A nanobody against a cyanobacterial BON domain-containing protein

The target is a BON domain-containing protein from Cyanophyceae, or possibly one domain of it: MTYSLLNTIPPERIGLNGEYDHSGLAKRVSQAFQAHFSIQDLEGLRVKQRGKVVILMGNVRSSELLNQLKTIALGIEGAINVETYGIRFR

The starting binder is a 126-residue nanobody: QVQLQESGGGLVQAGGSLRLSCAASGNISSLFGVGWYRQAPGKERELVASIFRSGRTNYADSVKGRFTISRDNAKNTVYLQMNSLKPEDTAVYYCAALKLGVIGRPGSRPGLWDYWGQGTQVTVSS

This is the structural model for those sequences.
Amino acid sequence: MTYSLLNTIPPERIGLNGEYDHSGLAKRVSQAFQAHFSIQDLEGLRVKQRGKVVILMGNVRSSELLNQLKTIALGIEGAINVETYGIRFR
Amino acid sequence: QVQLQESGGGLVQAGGSLRLSCAASGNISSLFGVGWYRQAPGKERELVASIFRSGRTNYADSVKGRFTISRDNAKNTVYLQMNSLKPEDTAVYYCAALKLGVIGRPGSRPGLWDYWGQGTQVTVSS
């Protein structure tokens, strides 16, 4: 990965410490989830990104929790949409 | 712990305007998001507008173009400017806030929002 001092980092590529990170949005979303929900609530959940789109995959205990996760993800800088097609309710 | 205090409610004629204020104890810029909800008699509480730390705002379809949510970090206050008020806007309006990193689990609190104000009545007469 290379960038010059004259370029700004796109919001979706801003890492946890402000550095360039190709997966920065997904990591910042995961950090927000870990700050708000218990380890048990997040067990089996994976967070990915495709550009500015957050992708939630895996297991979630209820549609209520999924709606909360989507709301938080959309509030993270750089996110424009959240896809949940890969979620199973367990 | 964050305390929220709503103000600015009251009686107004249809077509009028009101500005609601939600004052927070502590630094409002540290909140992930602030939302305004309303509850009319016999109805469930519904989201009216929200503003996130990222600057993203959301509005219910019923208030788009009439209501504007804004944040003043220096005054630790979130505002809801309500224009072109209609009788169906009559409700108790509640401010709610979400602060990430608070030790608390979804099972220990209802819904998404961690803190709620006591509400302020808005009554729109025809």

The site is largely helical, with target A32, A35 and H36 in one segment and Q68 through I76 in another. Binder F32, in the first binding loop (CDR1), lies against target I72, G75 and I76. In CDR2, F52 covers target T71 and G75, S54 hydrogen-bonds to the G75 backbone, and R56 rests on L74. In CDR3, L100 meets target A32 and H36, L112 meets Q68, T71 and I72, and G101 and R109 hydrogen-bond to A35 and H36, respectively.

All structures and binding outcomes here are computed, and none has been tested experimentally. Each step mutates the parent sequence, meaning the best design so far. Numbering runs sequentially along each chain and follows no antibody scheme.

Step 1 is G101P, which is predicted to lower binding. The glycine makes a backbone-to-backbone hydrogen bond with target A35, whereas the variant cannot be placed reliably on the target. Proline restricts the backbone and lacks an amide hydrogen, and either feature could disturb that arrangement. The parent sequence stands.

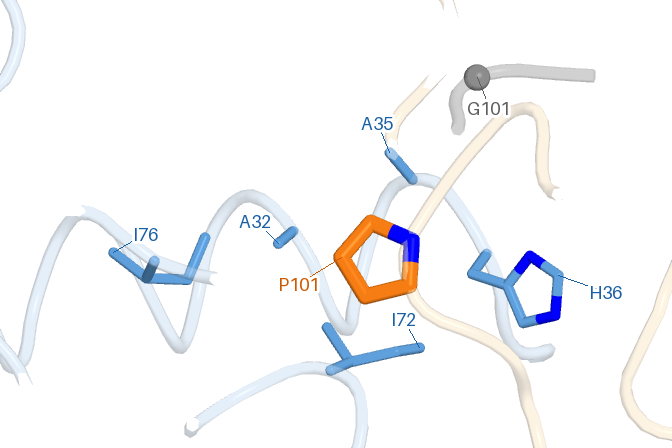
G101P overlaid on the parent pose, with the old residue gray, the new one orange and target A32, A35, H36, I72 and I76 blue. Here and below, any dashes link polar atoms that lie close in one sampled model; a bond that most other predictions lack is treated as absent in the text.

In step 2, the P106A variant's predicted affinity rises above that of the parent sequence. Neither residue makes a lasting target contact from this CDR3 position, so the gain may come from letting the loop adjust its shape. P106A is carried forward.

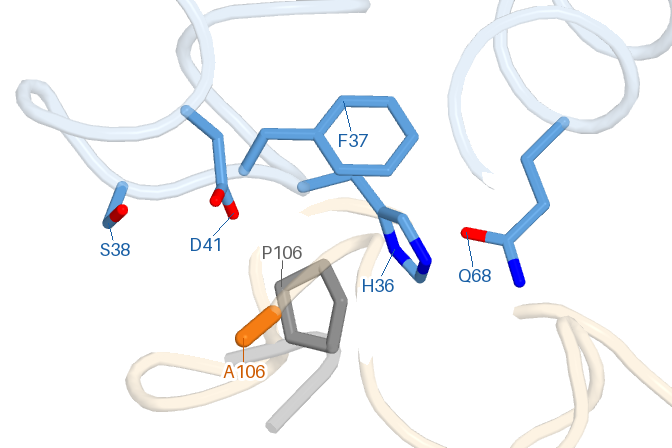
P106A with target H36, F37, S38, D41 and Q68.

Following R109P in step 3, the target is expected to be bound less well. Binder R109 has already lost its steady contact with target H36 in this parent sequence, so a broken hydrogen bond is an unlikely explanation. The variant has no dependable pose and is dropped.

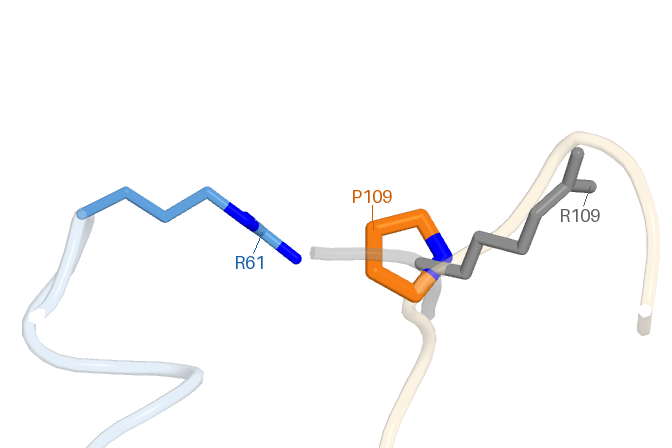
R109P with target R61.

Step 4 combines I103K with R109P and raises predicted binding. Neither old residue holds the target steadily, but K103 now grazes target Q34 and A35, and P109 rests against H36. Since R109P alone hurts the same parent sequence, the lysine appears to make the difference, at least alongside that proline. Both mutations are kept.

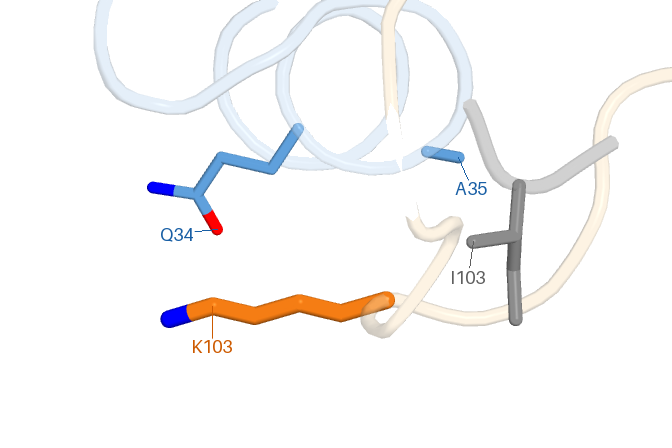
I103K with target Q34 and A35, the old binder overlaid on the new pose.

With S54R and G111L in step 5, modeled affinity sinks far below that of the parent sequence. Binder S54 bonds to the target G75 backbone and touches E77, while G111 skims H36 and Q68. Larger side chains may crowd these spots, but the variant gives no trustworthy pose to check, and it is discarded.

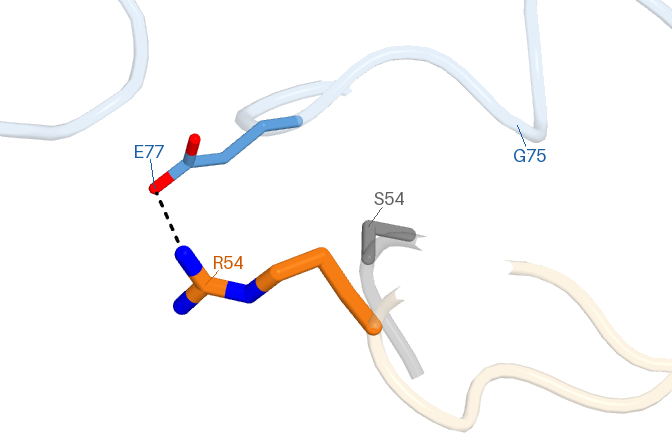
S54R with target G75 and E77.

After L98W and G101F in step 6, the target should be bound about as well as before, by prediction. Binder position 98 trades faint contacts with target H36 and I72 for packing against T71, and position 101 trades a brush with A35 for a backbone hydrogen bond to H36. The binder shifts, gaining contacts with target L74 but losing others, including the S54 bond to G75. Gains and losses may cancel, and the parent sequence stays.

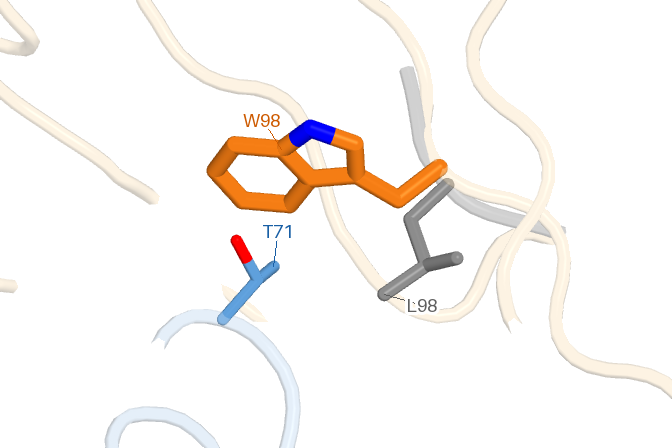
L98W with target T71, the old binder overlaid on the new pose.

In step 7, F32L and G101I sharply lower predicted binding. Binder F32 spans target I72, G75 and I76, while G101 only brushes A35. The flat ring may cover that nonpolar patch better than leucine can, but with two mutations and no reliable pose, the cause stays open. Neither is kept.

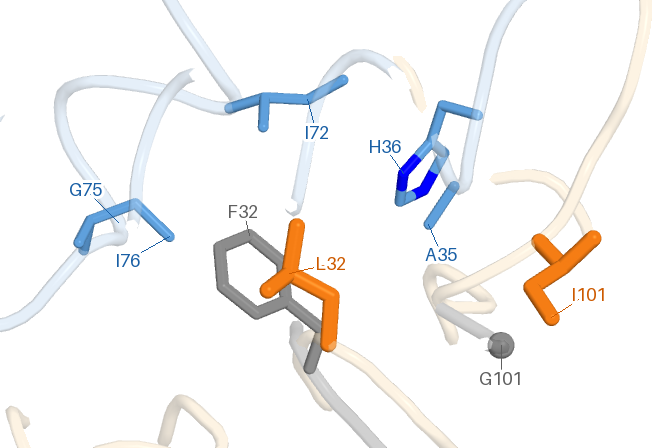
F32L and G101I with target A35, H36, I72, G75 and I76.

Step 8 pairs R56K with P109V, and computed affinity falls below that of the parent sequence. Binder K56 retains the contact with target L74 and adds A79, while V109 exchanges proline's packing against H36 for a backbone hydrogen bond to Q68. New contacts need not mean a better design, and the pair is dropped.

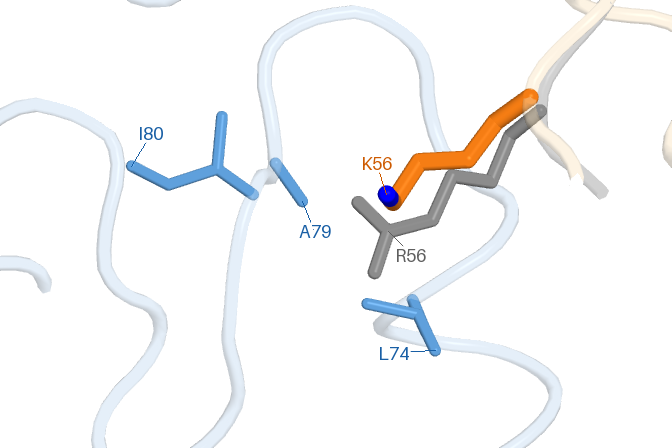
R56K with target L74, A79 and I80.

Following G33A and G107N in step 9, the target is predicted to be bound better. Binder position 33, in CDR1, still has no steady contact, and position 107 still just reaches target S38. The contacts do not explain the gain, though replacing glycines may make the loops less floppy. Both mutations are carried forward.

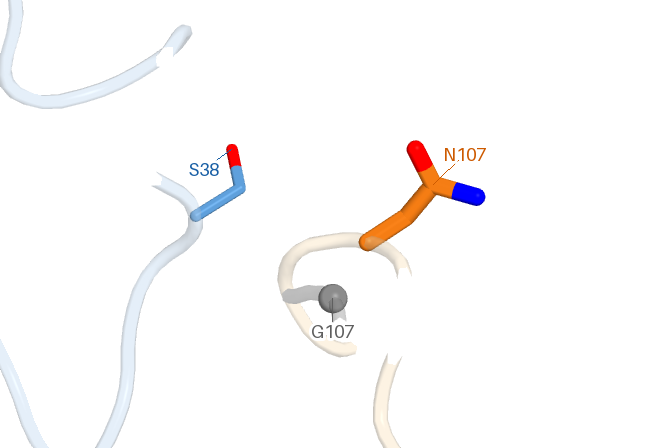
G107N with target S38.

In step 10, P110E and D114S raise modeled binding. The old residues lightly touch target Q68 and H36, respectively, and neither replacement holds a contact. The pose shifts, so that binder K103 settles against target H36 while S108 lets go of F37 and S38. The benefit may therefore be indirect and cannot be assigned to either mutation. Both join the parent sequence.

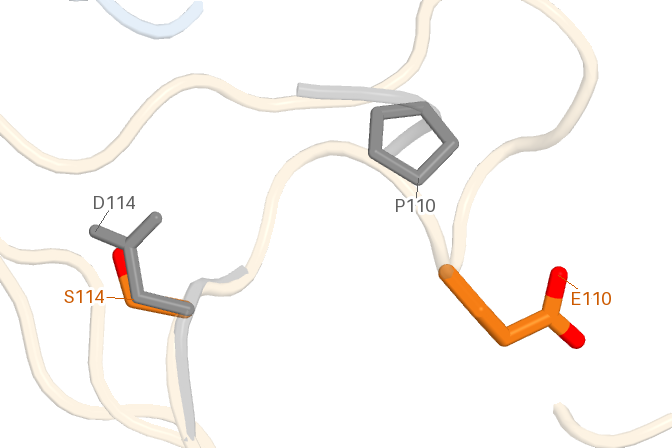
P110E and D114S, the old binder overlaid on the new pose, with no target residue close enough to draw.

Step 11 makes K103I and P109R, and predicted affinity drops below that of the parent sequence. Binder K103 lies against target H36, and P109 by now lies against E64. Isoleucine only grazes H36 and F37, and arginine only grazes N67. Looser packing plausibly explains the loss, and this reversal of step 4 is not kept.

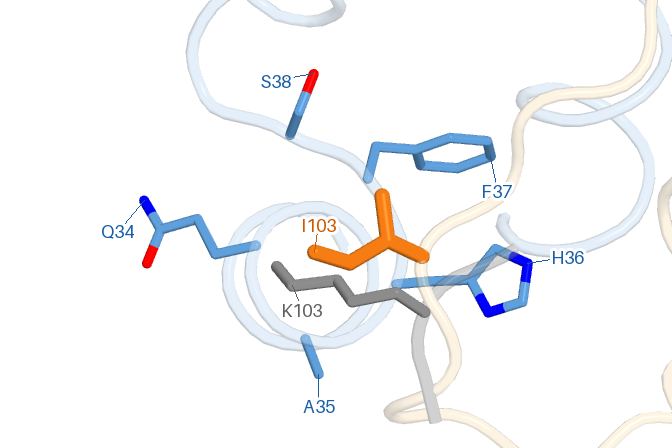
K103I with target Q34, A35, H36, F37 and S38.

After L98T and L100I in step 12, the target is expected to be bound far less well. Binder L100 fits against target A32, H36 and I72, whereas I100 merely skims these and A35. T98 also loses leucine's faint contact with I72. Isoleucine branches closer to the backbone than leucine and may fit this surface poorly, although T98 could share the blame. Both leucines stay.

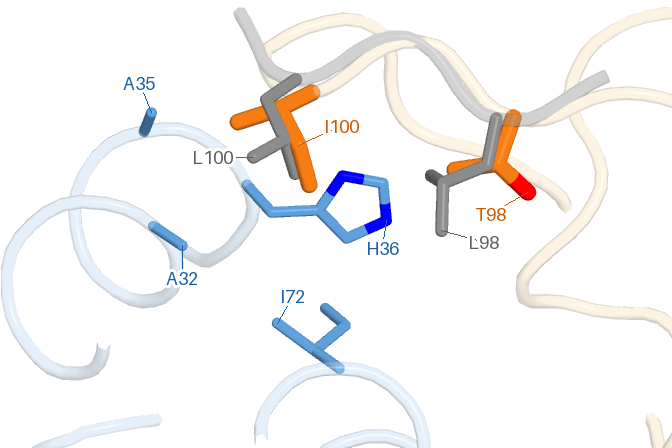
L100I and L98T with target A32, A35, H36 and I72.

In step 13, G104H and P109K greatly lower predicted binding. Where glycine has no steady contact, binder H104 hydrogen-bonds to target H36 and sits against H36 and F37, but K109 loses proline's contact with E64. That loss, or a cost in loop shape, may outweigh the additions. The variant is set aside.

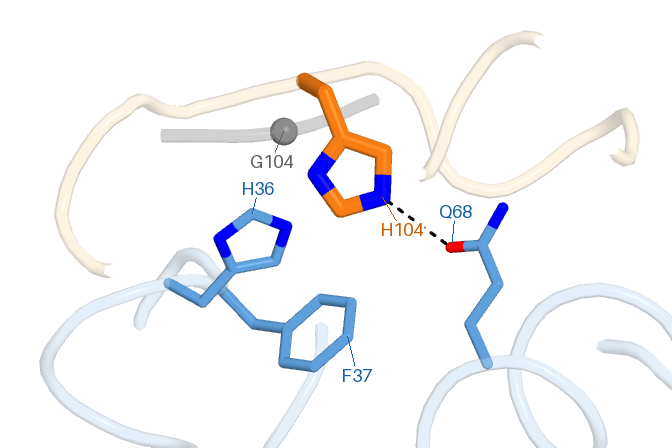
G104H with target H36, F37 and Q68.

With K103E and S108I in step 14, computed affinity falls far below that of the parent sequence. Binder K103 contacts target H36, and the S108 backbone now bonds to Q68, but the variant finds no convincing placement. Reversing a charge or adding a branched side chain could each unsettle CDR3. Neither mutation is kept.

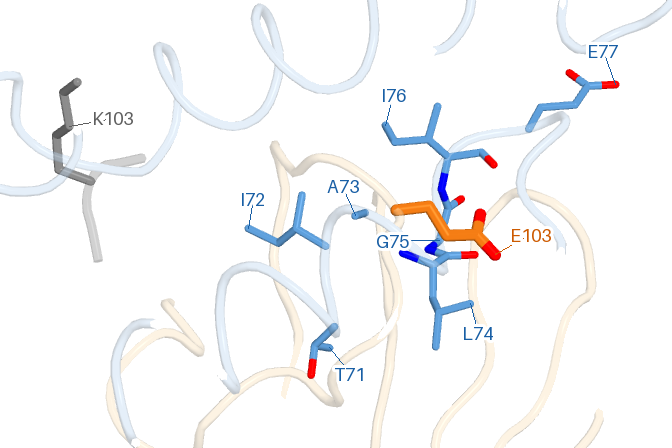
K103E overlaid on the parent pose, with target T71 through E77.

Following F32D and L112I in step 15, the target is predicted to be bound much more weakly. Binder F32 and L112 both press against target I72 and its neighbors, and the variant's position is uncertain. Burying aspartate's charge on a nonpolar patch is probably costly, though the reshaped side chain at 112 may also matter. The parent sequence stands.

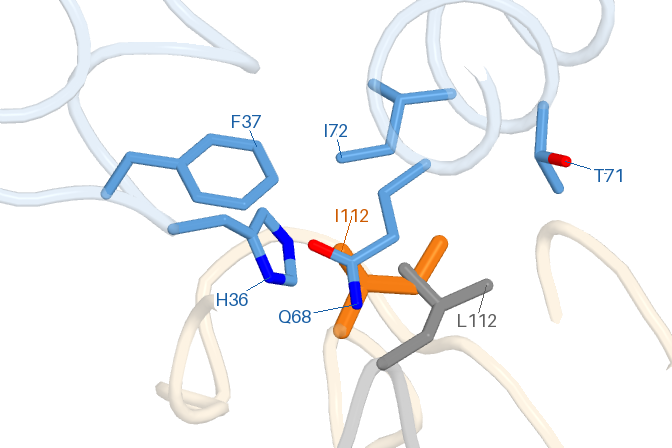
L112I with target H36, F37, Q68, T71 and I72.

In step 16, A106L and S108R lower modeled binding. Binder position 106 remains without a stable contact, while R108 gives up serine's backbone hydrogen bond to target Q68 for a glancing touch on E64. The lost bond may account for the decline, and the pair is dropped.

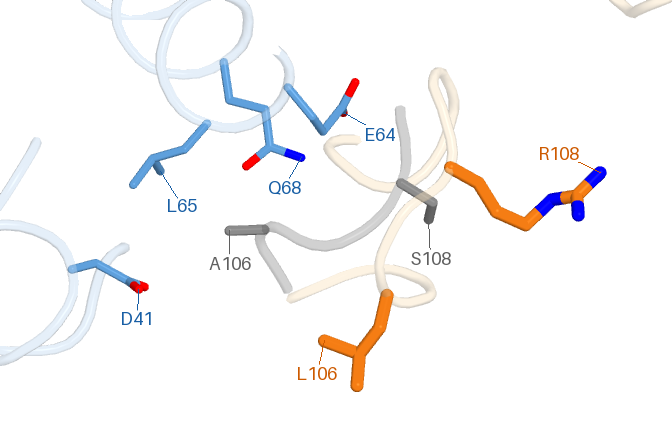
S108R and A106L with target D41, E64, L65 and Q68.

Step 17 introduces K103Y and A106P, and predicted affinity sinks below that of the parent sequence. Binder Y103 keeps the contact with target H36 and adds F37, and position 106 has no steady contact either way. Step 2 makes the restored proline a suspect, although losing lysine's charge could contribute. Neither mutation is retained.

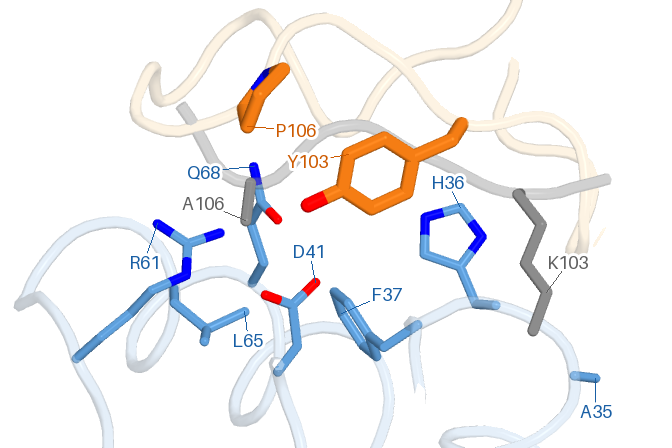
K103Y and A106P with target A35, H36, F37, D41, R61, L65 and Q68.

After K103R in step 18, the target is expected to be bound about as well as by the parent sequence. Arginine keeps lysine's contact with target H36, bonds to its backbone, reaches F37 and S38, and forms a salt bridge with D41. The cost of ordering this side chain and stripping away its water may offset those additions. K103 stays.

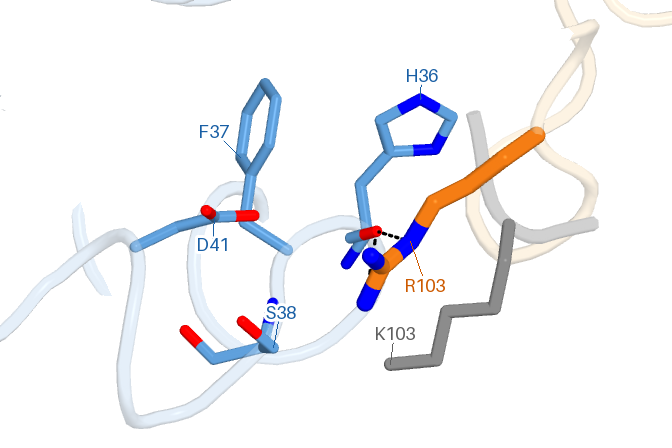
K103R with target H36, F37, S38 and D41, the old binder overlaid on the new pose.

The best design overall comes from step 10 and carries G33A, I103K, P106A, G107N, R109P, P110E and D114S. Its interface is modeled with confidence, and it is predicted to bind far better than the starting nanobody.

Its sequence is: QVQLQESGGGLVQAGGSLRLSCAASGNISSLFAVGWYRQAPGKERELVASIFRSGRTNYADSVKGRFTISRDNAKNTVYLQMNSLKPEDTAVYYCAALKLGVKGRANSPEGLWSYWGQGTQVTVSS

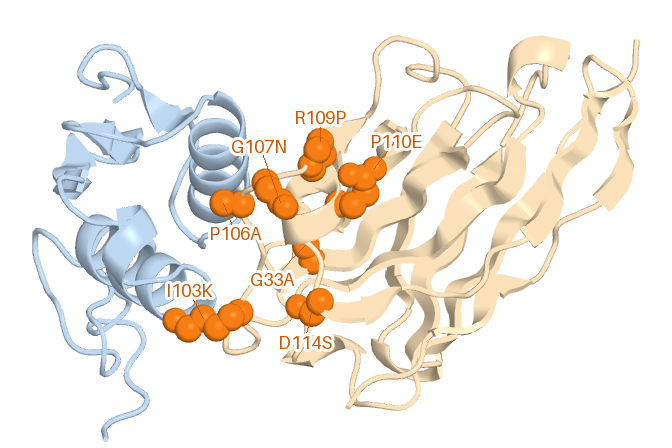
The final complex, with the target pale blue, the binder pale orange and side chains that differ from the start as orange spheres.

For this target, the predictions favor nonpolar coverage of the helical surface: aromatic binder residues F32 and F52 around target G75, and leucines at 100 and 112 around target I72. At the edge, a small S54 meets target E77, and the long R56 lies along L74 and bonds to the A79 backbone. In CDR3, they favor lysine or arginine at 103 beside target H36, serine at 108 with its backbone bonded to Q68, and, when K103 is present, proline at 109 against E64.

The predictions argue against proline at binder positions 101 and 106. With less certainty, because the mutations come in pairs, they also disfavor replacing F32, swapping the interface leucines for isoleucine, adding bulk at 54, 108 or 111, and placing a negative charge at 103. Loop residues that hardly meet the target still deserve attention, since several predicted gains arise there, while extra contacts often bring none.